# Designing a nanobody against a secretion system sorting domain

The target was a secretion system C-terminal sorting domain-containing protein from the Bacteroidota/Chlorobiota group.

Target sequence: MTAEIAMEEAYRLRAYPNPVQQRATVELAVKERQEGQGRLYDVLGRRVATLHSGPLPAQELRRLRLDASATGLVSGTYFLRVTGEDFVATEQMTVVR

Starting nanobody (VHH): EVQLQASGGGLVQPGGSLRLSCAASGIIVKLNVMSWYRQAPGKQREVVATILDKRQTPYQDSVEGRFTISRDMAKNTVYLQMNSLKPEDTAVYFCNAEDQSHDFIEYWGQGTQVTVSS

In silico complex, binder last:
């Protein structure tokens, strides 16, 4: 699910709801087309999921789904980390199961 | 082709300090998350510290406040400053890095022995 947006910032990353019980939406956009990765890490920094890998079109708001059950997440603190060619963005998420 | 080279281990008295380093060499690749693990005799390998970015550097509870992970992005090098060392910290220490572009590719360094004895 995507929508065109006008943006001045280099990237946009937002995840909700937080805390998440079953499903979260991760909104991601970049100003310039680039390759990108979105990965989820547990409280000790071990990778537990990949949400996106590949190109990100310019100025297009992408809504990714995170399903706690399908991903096997237990209650706890997680870090959503998105990397592009020239940026790293991290969001802390709490899973309540 | 990517090689992680770990160094800085040794024998130290309780209360002492060591600084481990781990540098990537060979073919230039972008490395994503980097971590230090350790394995004591008869135990499973465990994560000690991870650097997700400048602000998010989670630590195992037993080392928090004593160990500091840091990274030099230009050199693709990760460090572990270990202070107030205890006999319980005796282990082989390994560095780990995940490949930025490939989900299932990660790299391990050879281990470096840290021994803390009275």

The site spanned target strands carrying Q37, R39, Y41, S53, F79, R81, T83, F87, V88 and T90, along with loop residues 42–47 and 84–86. Numbering runs sequentially along each chain and follows no antibody scheme. All structures and outcomes here were predicted by computer, and none was checked by experiment. Each variant was built on and compared with the current lead, initially the starting nanobody.

## 1. S101T

Binder S101, in CDR3, hydrogen-bonded through its backbone to target Q37. With threonine there, the variant performed on a par with the current lead in silico and was not kept. The bond persisted, probably because a backbone contact depends little on the side chain.

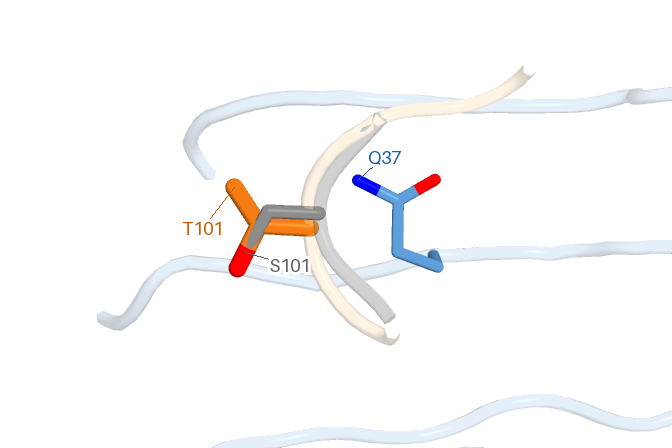
S101T beside target Q37, with the old side chain gray, the new one orange and target residues blue. Each close-up shows one of several predicted models, with close polar atoms joined by dashes; the text counts only contacts that most of the models share.

## 2. E98M

Binder E98, also in CDR3, formed a salt bridge with target R39 and both hydrogen-bonded to and packed against target Y41. Methionine underperformed heavily in silico. No reliable binding mode emerged, plausibly because methionine offered similar length without the carboxylate's charge and hydrogen bonding.

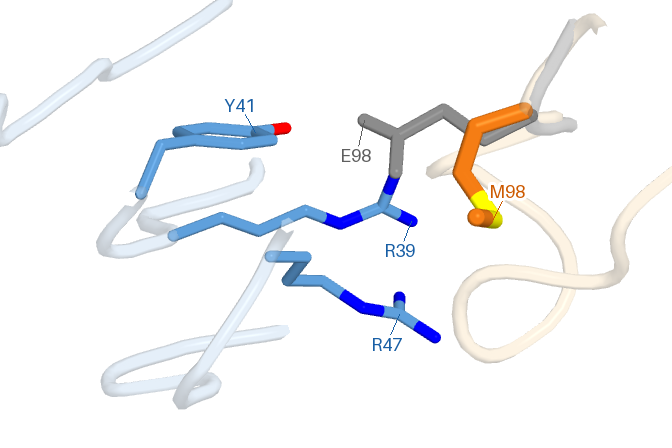
E98M overlaid on the earlier pose, with target R39, Y41 and R47.

## 3. E98G

Glycine removed the same binder side chain that had engaged target R39 and Y41. This variant also underperformed severely in silico, and it could not be placed with confidence. Losing both the polar bonds and the packing was the likely cause.

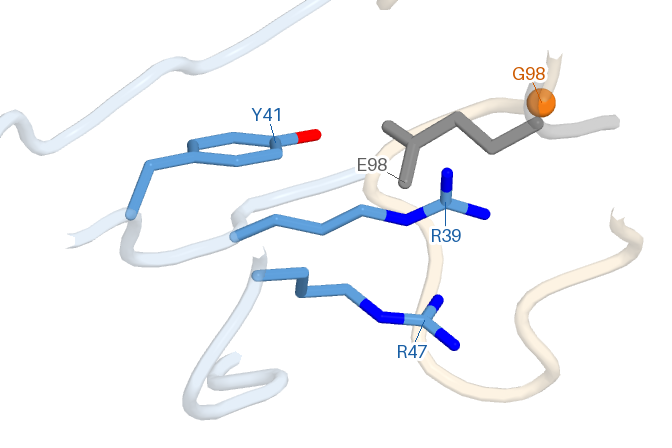
E98G overlaid on the earlier pose, near target R39, Y41 and R47.

## 4. D53Q

In CDR2, binder D53 hydrogen-bonded to target T90. Substituting glutamine made the design underperform by a wide margin in silico. Its position on the target became uncertain, suggesting that a longer, neutral amide could not stand in for the short acid.

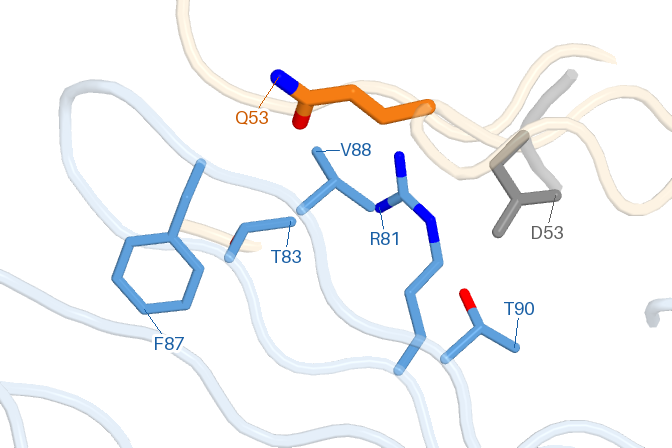
D53Q overlaid on the earlier pose, with target R81, V88 and T90.

## 5. V33M

Binder V33, in CDR1, rested against target Y41 and R81. In silico, the methionine variant greatly underperformed the current lead. It lacked a dependable pose, perhaps because the longer chain crowded a space that fitted valine.

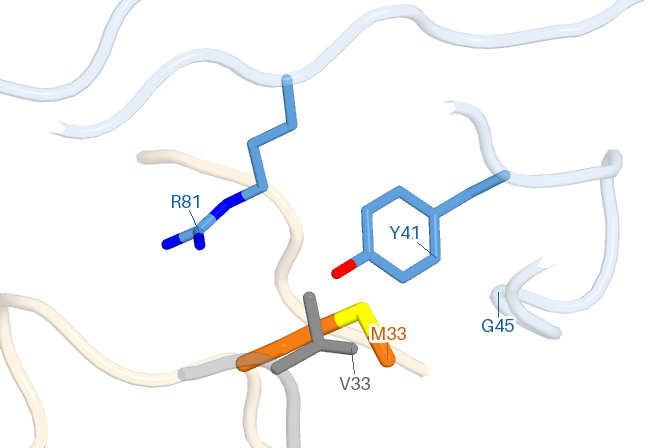
V33M with target Y41, G45 and R81.

## 6. L52G

Binder L52, in CDR2, packed against target Y41, F79 and R81, and its backbone hydrogen-bonded to that arginine. Glycine underperformed drastically in silico. The model settled on no convincing complex, presumably because a central hydrophobic contact had been removed.

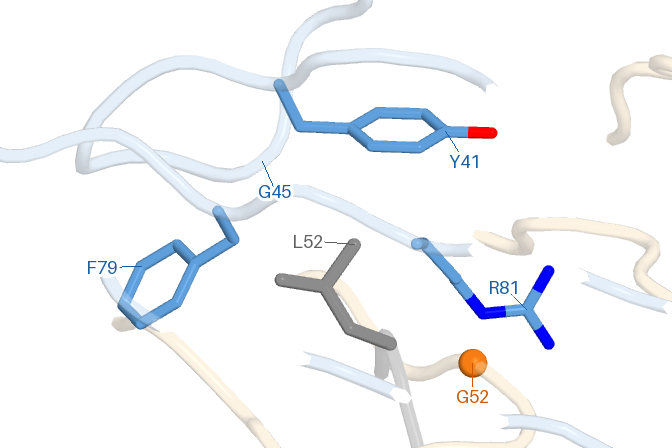
L52G overlaid on the earlier pose, with target Y41, F79 and R81.

## 7. E98I

Isoleucine replaced binder E98, the partner of target R39 and Y41. The result was a large underperformance in silico, again without a trustworthy pose. A branched hydrocarbon apparently served no better than methionine where polar bonds had been.

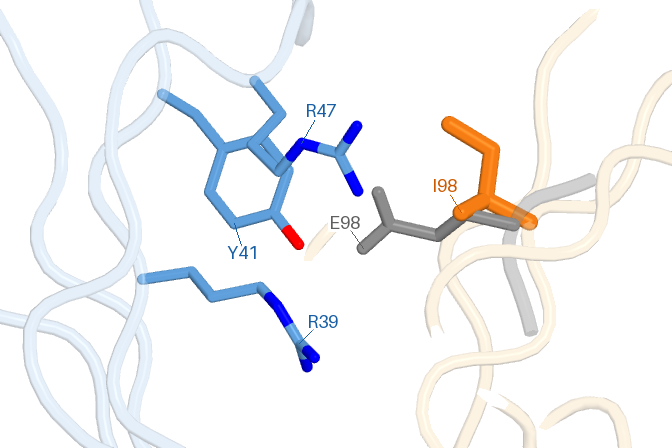
E98I with target R39, Y41 and R47.

## 8. F104A

Binder F104, in CDR3, only grazed target R47. The alanine variant outperformed the current lead in silico and took its place.

Binder A104 packed against target R47, and the loop's bonds rearranged. The backbones of binder Q100 and S101 traded partners, now bonding to target Q37 and R39 respectively. Binder H102 gained a hydrogen bond to target S53, while binder D103 lost its salt bridge to target R39. Removing the bulky ring may have let CDR3 settle more comfortably.

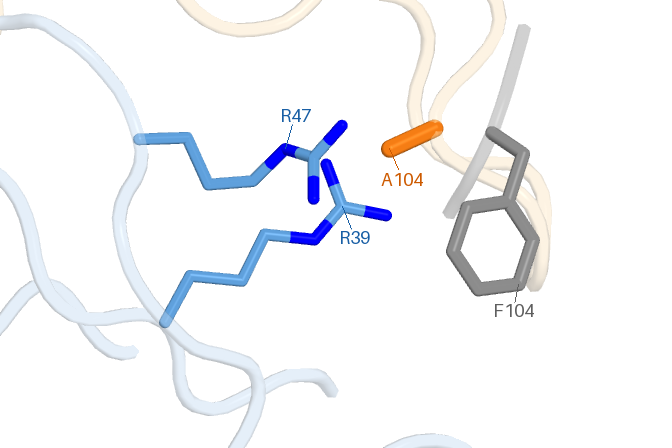
F104A with target R39 and R47.

## 9. L52R

Arginine replaced binder L52, which lay against target Y41, F79 and R81. This substitution underperformed sharply in silico and left the binding mode unresolved. It probably disrupted hydrophobic packing while bringing positive charge close to target R81.

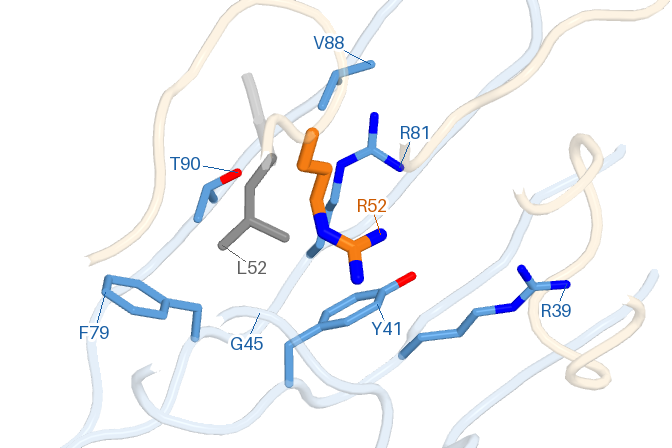
L52R overlaid on the earlier pose, with target Y41, F79 and R81.

## 10. E98A

In the current lead, binder E98 formed salt bridges with target R39 and R47 and retained its contacts with target Y41. Alanine underperformed in silico, plainly though not drastically.

It made no lasting target contact. Hydrogen bonds from binder N32, D99 and Q100 to target R81, R39 and Q37, respectively, also disappeared, and some new packing elsewhere did not compensate. The missing carboxylate again seemed responsible. The milder loss could reflect alanine itself or the F104A background.

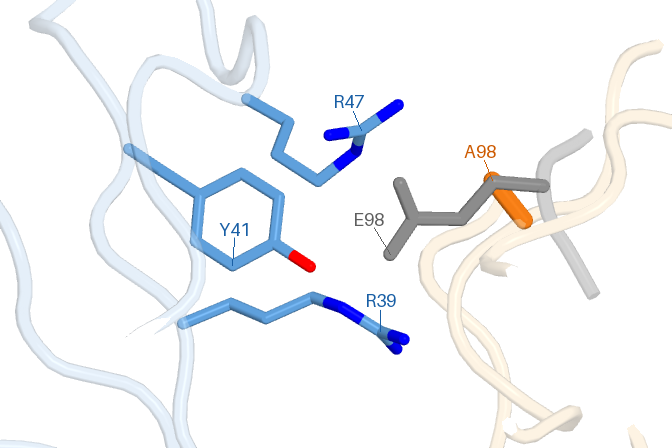
E98A with target R39, Y41 and R47.

## 11. E98F

Phenylalanine was tried in place of binder E98, between target R39, Y41 and R47. In silico it underperformed by a large margin. The ring packed against both arginines, but the salt bridges and the contacts with target Y41 were gone, as were hydrogen bonds from binder D99 and H102. Packing seemed a poor replacement for complementary charge.

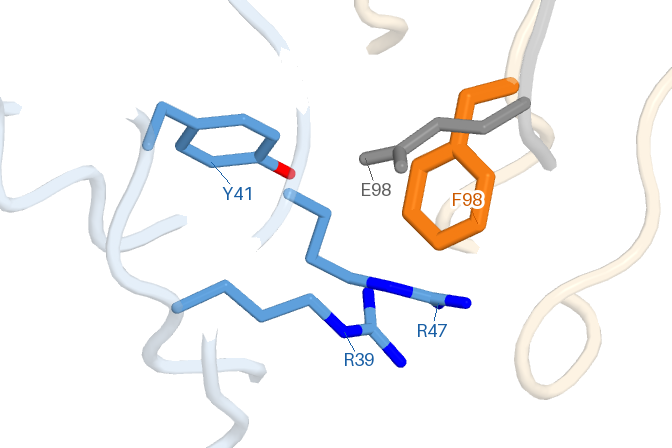
E98F with target R39, Y41 and R47.

## 12. Q100S

Binder Q100, in CDR3, bonded to target Q37 through its backbone. Serine roughly matched the current lead in silico and was not adopted. The backbone bond survived, which probably explained the tolerance, although binder N32 lost its hydrogen bond to target R81.

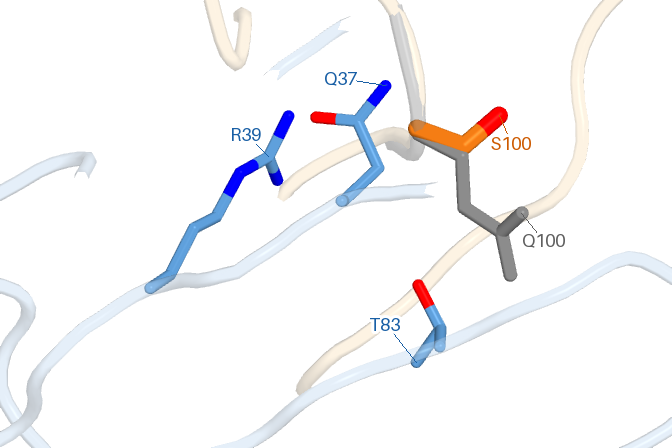
Q100S with target Q37, R39 and T83.

## 13. D53E

Glutamate lengthened binder D53, the hydrogen-bond partner of target T90, while preserving its charge. The variant underperformed badly in silico, and no confident placement was found. Together with the glutamine result, this suggested that reach mattered and charge alone was insufficient.

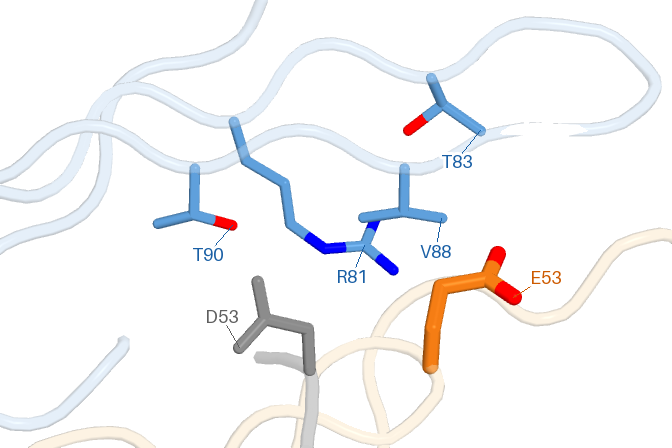
D53E overlaid on the earlier pose, with target R81, V88 and T90.

## 14. L31F

Binder L31, in CDR1, had no persistent contact with the target. Phenylalanine strongly outperformed it in silico, and this variant became the current lead.

Binder F31 packed against target T83, D86, F87 and V88, and its backbone hydrogen-bonded to target R81, while binder N32 lost its bond to that arginine. Binder Q100 gained packing and a hydrogen bond with target T83, and binder D53 gained packing with target T90. The broad ring probably covered a surface that leucine had left unused.

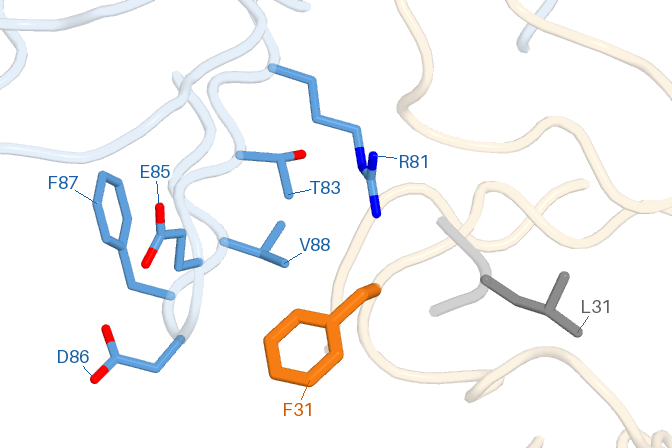
L31F with the old binder overlaid on the new pose, near target T83, D86, F87 and V88.

## 15. D53K

Lysine reversed the charge of binder D53, which now both bonded to and packed against target T90. A steep underperformance followed in silico. The nanobody adopted a different pose, in which the lysine only brushed target E85. As with glutamine and glutamate, extra length may have been the problem, possibly compounded by positive charge.

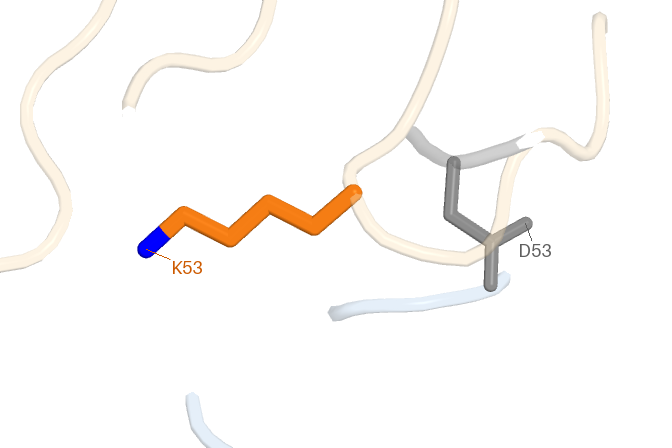
D53K with the old binder overlaid on the new pose and no target residue near enough to draw.

## 16. Q56T and P58L

Two CDR2 substitutions were made together. Binder Q56 had packed against target F79 and T90, and binder P58 against target L44 and F79. The pair outperformed the current lead in silico, and both were carried forward.

Binder T56 kept the same partners, while binder L58 added target V43. The backbones of binder K30 and H102 gained bonds to target R81 and R39, respectively. Binder F31 lost its backbone bond, and binder V47 and D53 lost some packing. Fuller coverage of the hydrophobic patch may have helped, but neither substitution was tested alone, so the credit could not be divided.

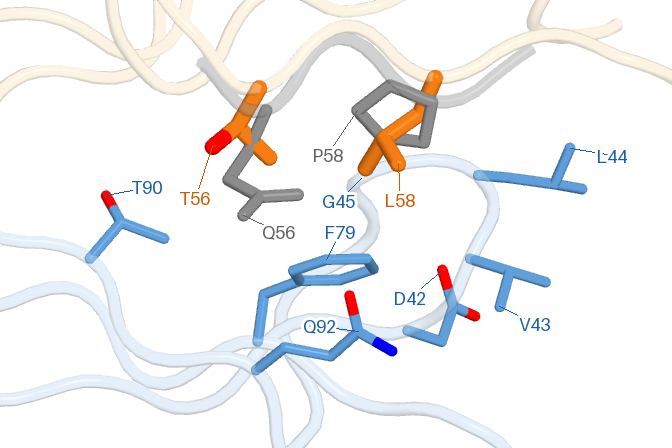
Q56T and P58L with target V43, L44, F79 and T90.

## 17. L52V

Valine shortened binder L52, which still packed against target Y41, F79 and R81. The variant underperformed substantially in silico. It kept its contacts with target R81 but no longer reached either aromatic ring. Binder E98 regained a salt bridge to target R39, while binder F31, T56 and H102 each lost contact with a partner. Taken with glycine and arginine, this suggested a need for leucine's reach as well as its hydrophobicity.

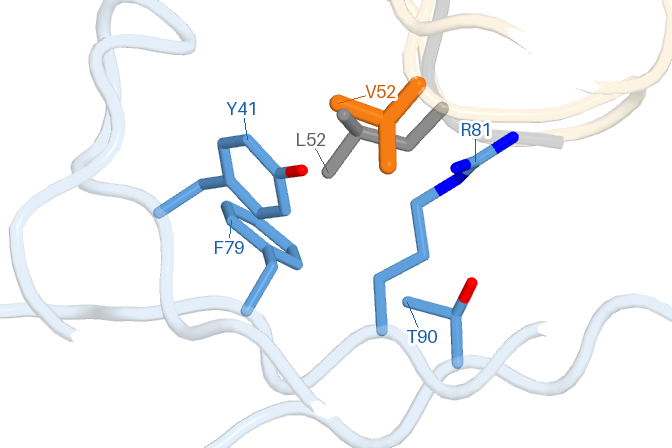
L52V with target Y41, F79, R81 and T90.

## The resulting design

The best design overall combined L31F, Q56T, P58L and F104A. It far outperformed the starting nanobody in silico, and its interface was predicted with confidence.

Final sequence: EVQLQASGGGLVQPGGSLRLSCAASGIIVKFNVMSWYRQAPGKQREVVATILDKRTTLYQDSVEGRFTISRDMAKNTVYLQMNSLKPEDTAVYFCNAEDQSHDAIEYWGQGTQVTVSS

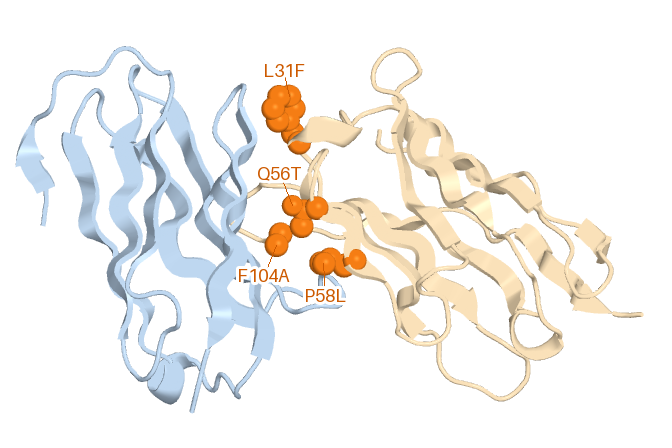
The final complex, with the target pale blue, the binder pale orange and side chains that differ from the start as orange spheres.

## What this target wants from a binder

The predictions favored a closely fitted hydrophobic center, with binder L52 against target Y41, F79 and R81 and a compact V33 beside it. They also favored an aromatic ring at binder position 31, covering target T83 and residues 85–88. Binder T56 and L58 were favored as a pair over target V43, L44, F79 and T90.

Two acids appeared essential: binder E98, facing target Y41 and the R39/R47 arginines, and the short binder D53, bonding to target T90. Small alanine was preferred to phenylalanine at binder position 104. Binder positions 100 and 101 bonded largely through their backbones and tolerated the small polar replacements tried, although Q100 later gained contacts with target T83.

The predictions argued against removing the charge at binder position 98, lengthening the side chain at 33 or 53, and shrinking or charging the leucine at 52.